Q: The target is a BED-type domain-containing protein from Dreissena polymorpha, possibly just one domain of it.

Target sequence: MKFLPVGYNTQDLEKQAKNKWRWQWLSECDSKGMKWTDWLKKIDVCGVAYCTFCGKTINYKSNGKKALKLHCEDGNHQKIANVVKTNSVSSILAI

Starting binder: SEEEDERIRRIVREAIRNKSIEALRELAKEFGGSEDDIELFEIIVEDKDIELFLEILLGRLEVRGGKDPSTQRAIEILKEAIKEAKKQR

Predicted structure:
């Protein structure tokens, strides 16, 4: 699989997709305030994204943005997000 | 085992000190990374964000949650690695 840079034109890739990828989704925040851009990347597969925290693909073909929301609020995802967030906060406080 | 711990520590040291893509791949194999993470490793090396990579691996290992001494030792090694990576920033 290959990560697409932000703003890449996905029109041809997603031509047959019921729910099309939208780069503005990266500006969303989860329930704890973490931006989706911190873990969410678009890959070169129609209707599929990648979670860098969980190391898993997320298929949004059927439910679009809702599939991404459900994924990031999942307990396993949130556990990993908390580890990343806690270490970032600790680094800031150590200054 | 002590021998396995020393090997893992050496790989961690190489990843942190030299920003080694090979060492990052070895860490991913040890800590539950996949082939899908290979391109992510290149991005991390270019962005010099090895701390984020170690934090992700730690989080994945804690979610997987083996209680055996080997898994618990790996968690401690990753925590030490994260502290070391922060000192070198």
């Amino acid at each position: 699989m290959k990560f697409l840079p932000v703003g890449y034109n996905t029109q041809d890739l997603e031509k047959q997709a019921k729910n099309k990828w939208r780069w503005q989704w990266l500006s969303e925040c989860d329930s704890k305030g973490m931006k989706w851009t911190d873990w969410l990347k678009k890959i070169d597969v129609c209707g599929v994204a990648y979670c860098t925290f969980c190391g898993k693909t997320i298929n949004y073909k059927s439910n679009g943005k809702k599939a991404l929301k459900l994924h990031c609020e999942d307990g396993n995802h949130q556990k990993i997000a908390n580890v990343v967030k806690t270490n970032s906060v600790s680094s800031i406080l150590a200054i | 085992s002590e021998e396995e711990d020393e090997r893992i520590r050496r790989i961690v040291r190489e990843a942190i000190r030299n920003k080694s893509i090979e060492a990052l791949r070895e860490l991913a194999k040890e800590f539950g990374g996949s082939e899908d993470d290979i391109e992510l490793f290149e991005i991390i090396v270019e962005d010099k964000d090895i701390e984020l990579f170690l934090e992700i691996l730690l989080g994945r290992l804690e979610v997987r949650g083996g209680k055996d001494p080997s898994t618990q030792r790996a968690i401690e090694i990753l925590k030490e690695a994260i502290k070391e990576a922060k000192k070198q920033r």

A: All structures and binding changes here are computed predictions, not observations.

Q: What do the binder mutations D36Y and I56V do?

A: This candidate is predicted to bind worse than the start. In helix 3, Tyr36 keeps the aspartate's contacts with target Met1 and Tyr50 and adds Thr57. In helix 4, Val56 still meets target Phe53. The smaller valine may pack less snugly, but the contacts don't explain the loss.

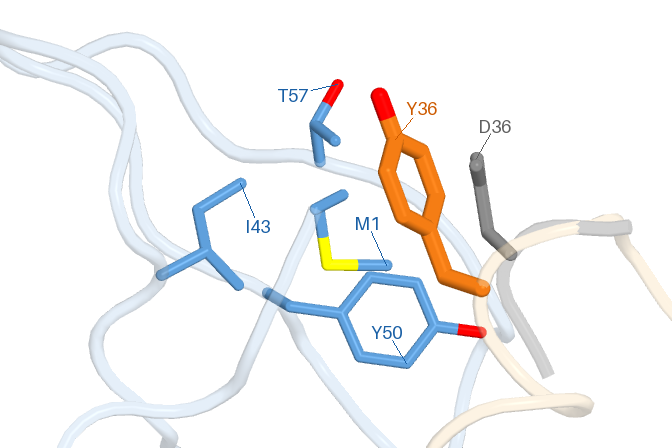
D36Y near target Met1, Tyr50 and Thr57, with the old side chain gray, the new one orange and target residues blue. Only one of the repeated predictions is pictured each time, with dashes for its possible hydrogen bonds; the text goes by what most predictions agree on, which may be fewer bonds.

Q: What about E55I with I56F, both in helix 4?

A: Predicted affinity decreases sharply. Ile55 lies against target Val84 and Asn87, as the glutamate did, while Phe56 reaches Val84 as well as Phe53. The binder shifts position, perhaps to accommodate the bulkier ring.

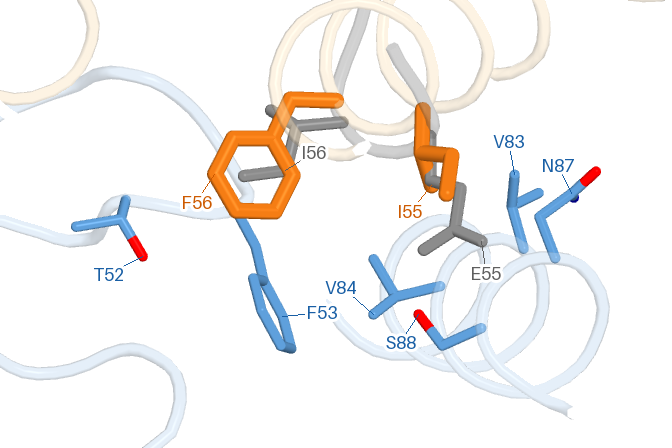
E55I and I56F with target Phe53, Val84 and Asn87.

Q: And I43V, L58F and V63T?

A: The modelled interface deteriorates badly, leaving no reliable placement for the binder. Originally, Ile43 rests on target Phe3, Leu58 on Val83, and Val63 on Asn76, Lys79 and Ile80. Shrinking, enlarging or adding polarity to these hydrophobic side chains could each spoil the fit.

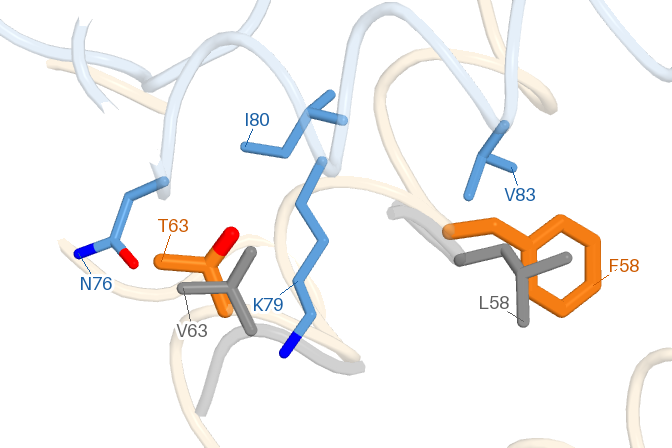
V63T and L58F laid onto the earlier pose, near target Lys79, Ile80 and Val83.

Q: How do E39K, G59A and R60H fare?

A: The predicted effect is strongly negative, and the docking becomes uncertain. In the starting design, Glu39 lies against target Lys2 and Phe3, Gly59 grazes Ile80 and Val83, and Arg60 hydrogen-bonds to the backbone of Thr52 and Phe53. Histidine may be too short to make those bonds, though its effect isn't isolated.

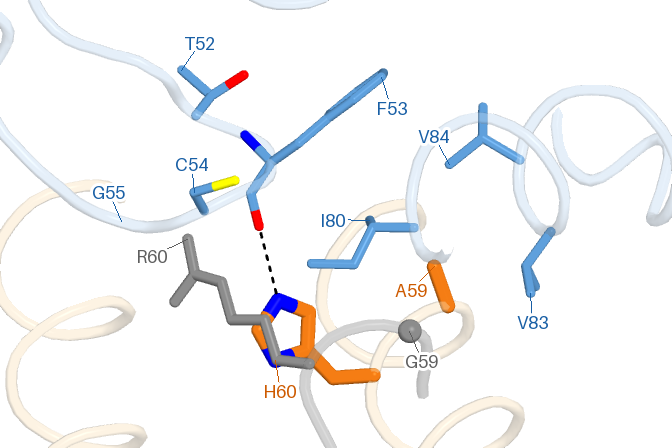
R60H and G59A with target Thr52, Phe53, Ile80 and Val83.

Q: What happens with E39R, L52Q and E62Q?

A: This candidate is predicted to bind far better and becomes the current lead, carrying all three forward. Arg39 keeps the contact with target Phe3 and hydrogen-bonds to the Met1 backbone, which suits its long, hydrogen-donating side chain. Gln62 settles against target Val83, which the glutamate only brushed; a neutral amide is probably easier to bury there. Position 52 trades a faint contact with target Val84 for one with Asp38. Binder Arg64 also gains a hydrogen bond to the target's Cys54 backbone. No single mutation can take the credit.

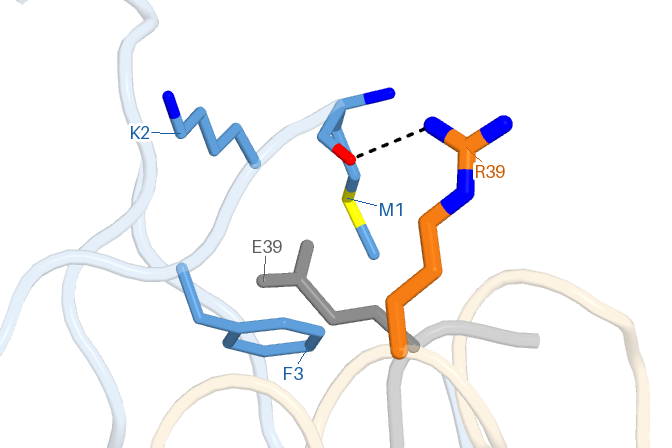
E39R beside target Met1, Lys2 and Phe3.

Q: What do I43R and L58A do to that lead?

A: They are predicted to weaken binding. Ile43 packed against target Phe3, whereas Arg43 brings a positive charge close to Lys2, where repulsion is plausible. Ala58 loses the leucine's light touch on target Asn87.

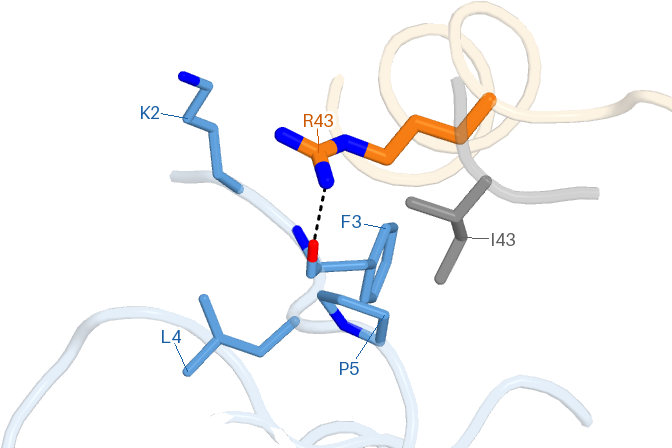
I43R near target Lys2 and Phe3.

Q: And L40M with V63I?

A: The modelled interface deteriorates severely, with no dependable binding geometry. In the current lead, Leu40 sits against target Phe3, Lys41 and Thr52, and Val63 against Lys79 and Ile80. Both replacements are hydrophobic, so shape may matter at one or both sites.

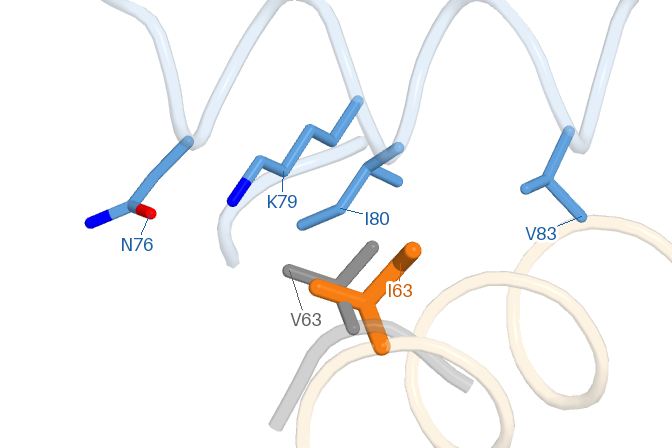
V63I with target Lys79, Ile80 and Val83.

Q: What about combining I43R, I56V and R60H?

A: Predicted affinity decreases steeply, and the binder's position is unresolved. The mutations alter Ile43 on target Phe3, Ile56 on Thr52, Phe53 and Val84, and Arg60, which bonds to the Thr52 and Phe53 backbone and lies along Ile80. Packing and hydrogen bonding could both suffer.

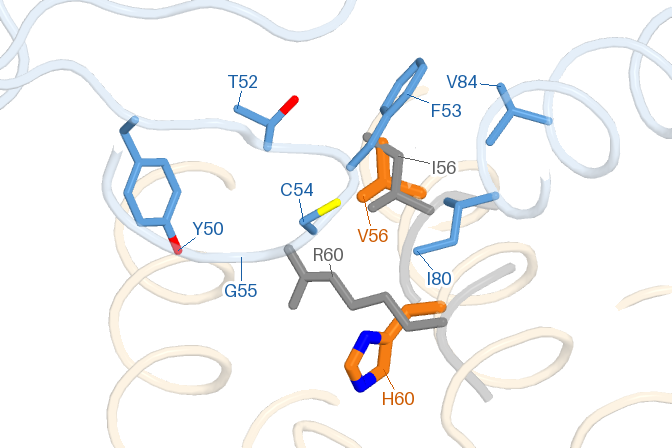
R60H and I56V laid onto the earlier pose, near target Thr52, Phe53, Ile80 and Val84.

Q: How do D36F, Q62S and V63S turn out?

A: They are predicted to weaken binding greatly, and no trustworthy complex emerges. Phenylalanine replaces the aspartate beside target Met1. The small, polar serines would probably cover less of target Val83, Lys79 and Ile80 than Gln62 and Val63 do.

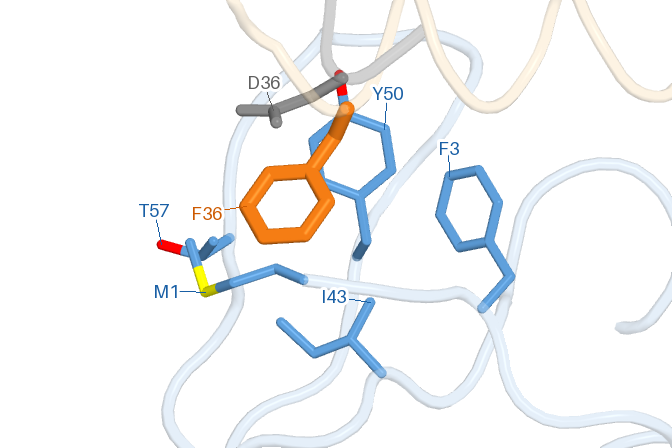
D36F near target Met1, Phe3 and Tyr50.

Q: And V63S paired with L58Q?

A: Again the predicted effect is strongly negative, with the docking in doubt. Leu58 only skims target Asn87, so losing Val63's packing on Lys79 and Ile80 is the more obvious suspect. However, Leu58 might also support the binder's own fold.

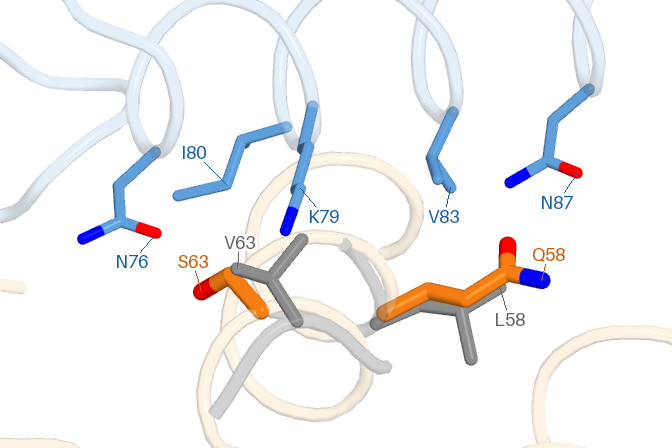
V63S and L58Q laid onto the earlier pose, near target Lys79, Ile80 and Asn87.

Q: What comes of R39L, I56A and V63T?

A: This candidate is predicted to bind far worse and cannot be placed reliably. Leucine's side chain cannot make Arg39's hydrogen bond to target Met1. Alanine offers less than Ile56 to Thr52, Phe53 and Val84, and threonine puts a hydroxyl where Val63 meets Ile80. Any of these could contribute.

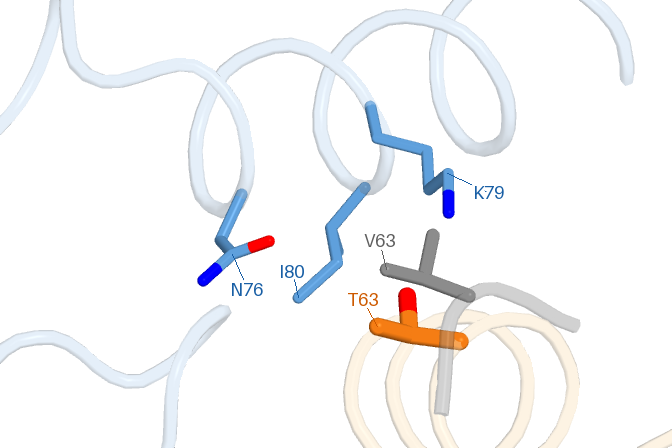
V63T beside target Asn76, Lys79 and Ile80.

Q: What about D36K, I44W and G59M?

A: The modelled interface deteriorates drastically, and its arrangement is uncertain. In the current lead, Asp36 contacts target Met1, Ile44 just reaches Lys41, and Gly59 grazes Ile80 and Val83. Tryptophan and methionine add considerable bulk, possibly more than the space allows.

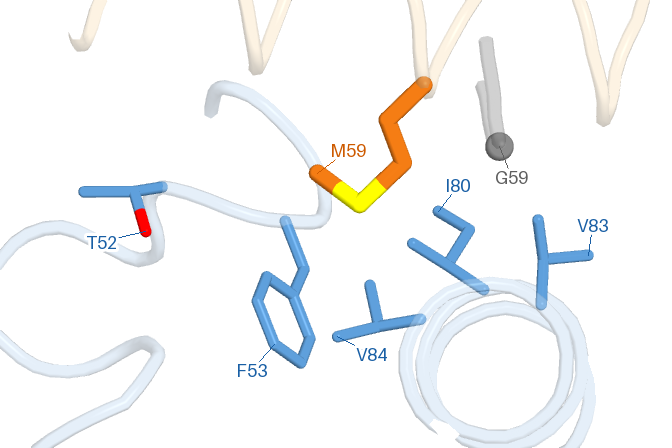
G59M with target Phe53, Ile80, Val83 and Val84.

Q: And D36S, L40I and K86E?

A: Predicted affinity decreases substantially, without a credible docked structure. Asp36 adjoins target Met1, while Lys86, in helix 5, only brushes Ser91. Isoleucine branches closer to the backbone than Leu40 and might fit poorly against target Phe3, Lys41 and Thr52.

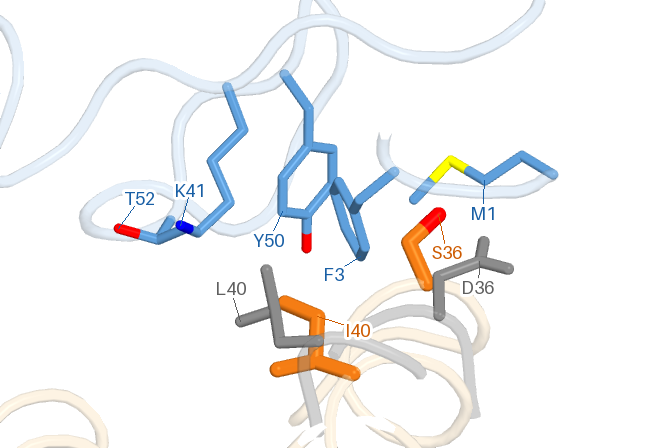
L40I and D36S near target Met1, Phe3, Lys41 and Thr52.

Q: How does E42I do alongside K86R?

A: The pair is predicted to bind much worse. Arg86 turns a marginal contact with target Ser91 into packing and a hydrogen bond, but Ile42 loses the glutamate's slight contact with Lys2. Binder Arg39 also leaves target Phe3, and Leu40 leaves Lys41. The losses along helix 3 seem to outweigh the new bond.

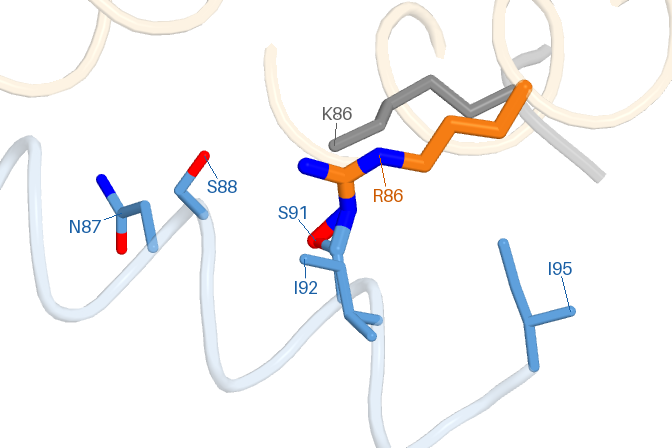
K86R near target Asn87, Ser88 and Ser91.

Q: What happens with L40V and R60H?

A: The predicted effect is heavily negative, and the binding mode is unclear. Valine has less reach than Leu40 toward target Phe3, Lys41 and Thr52, and histidine less than Arg60 toward the Thr52 and Phe53 backbone. Every candidate containing R60H fares badly, though always with other mutations.

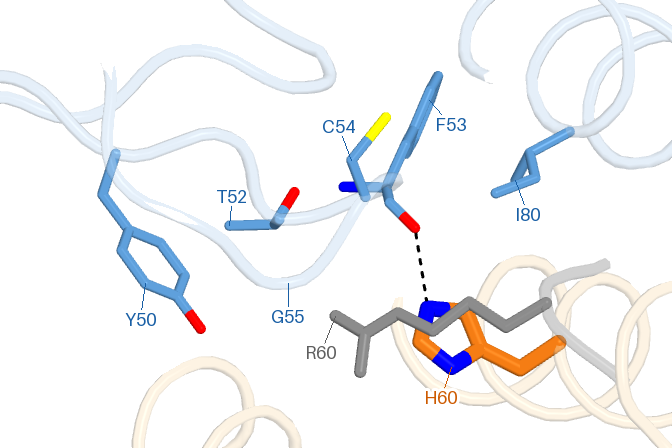
R60H with target Thr52, Phe53 and Ile80.

Q: And L40H with G59A?

A: The modelled interface improves, and this candidate becomes the current lead. Where leucine only packed, His40 hydrogen-bonds to target Tyr50 and the Thr52 backbone while lying against Tyr50, Thr52 and Gly55. A flat, polar ring plausibly suits this site in a way that methionine, isoleucine and valine cannot. Ala59's methyl group rests on target Val83, which glycine scarcely reached.

The binder also shifts. Its Ile43 gains target Tyr50, and Ile44 gains Phe3 and Thr52. Meanwhile Asp36 leaves Met1, Asp37 loses its hydrogen bond to Tyr50, and Arg39 leaves Phe3. G59A appeared earlier in a candidate that fared badly, so its effect may depend on context; neither mutation is isolated.

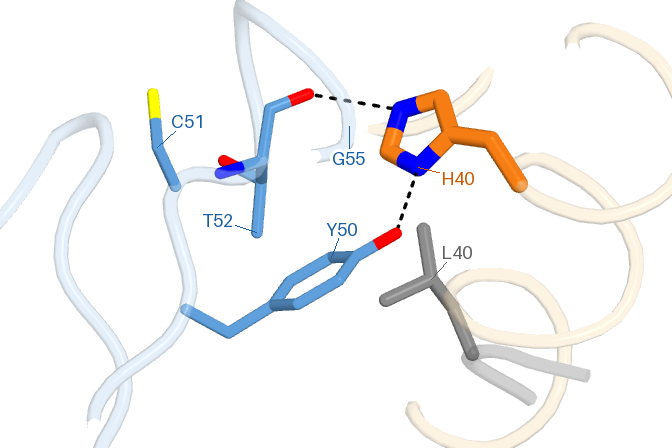
L40H with the old binder laid onto the new pose, near target Tyr50, Thr52 and Gly55.

Q: What do I43R, E55L and A85Y do?

A: This candidate is predicted to bind worse than the current lead. Ile43 covered target Met1, Phe3 and Tyr50; Arg43 keeps Met1 and hydrogen-bonds to Tyr50 but gives up Phe3. Position 55 moves from target Val84 to Asn87 and Ser88, and position 85 makes no lasting contact either way. New hydrogen bonds from binder Gln52 and Lys86 to the target's Asp38 and Ser88 backbone apparently don't compensate for the lost packing.

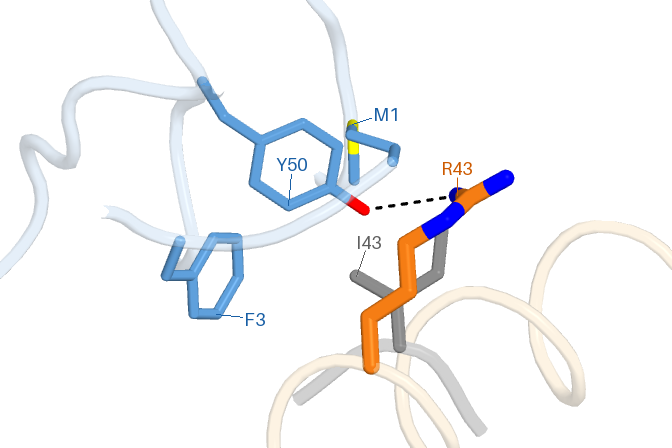
I43R beside target Met1, Phe3 and Tyr50.

Q: Which design is best overall?

A: The one carrying E39R, L40H, L52Q, G59A and E62Q. It is predicted to bind far better than the start, and its interface is modelled with confidence.

Final binder: SEEEDERIRRIVREAIRNKSIEALRELAKEFGGSEDDIRHFEIIVEDKDIEQFLEILLARLQVRGGKDPSTQRAIEILKEAIKEAKKQR

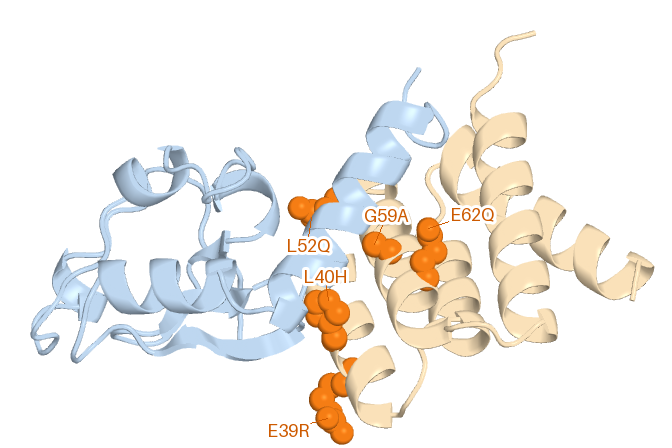
The final complex, with the target pale blue, the binder pale orange and side chains that differ from the start as orange spheres.

Q: What does this target want from a binder?

A: In binder helix 3, the predictions favor a ring that packs and hydrogen-bonds at position 40, facing target Tyr50 and Thr52. Hydrophobic Ile43 and Ile44 cover target Phe3, and acidic Asp47 forms a salt bridge with Lys41.

In helix 4, they favor hydrophobic Ile56 against target Thr52 and Phe53, and a long hydrogen donor, Arg60, for the backbone of Phe53 and Cys54. Small Ala59, neutral Gln62 and compact Val63 gather around target Val83. Gln62 also hydrogen-bonds to Asn87, Val63 meets Lys79 and Ile80, and Glu55 rests on Val84.

The predictions discourage arginine at 43, histidine at 60, bulk at 59, and resizing Ile56 or replacing Val63, although all these appear only in combinations. Extra contacts are not favored when they come at the expense of packing on target Phe3.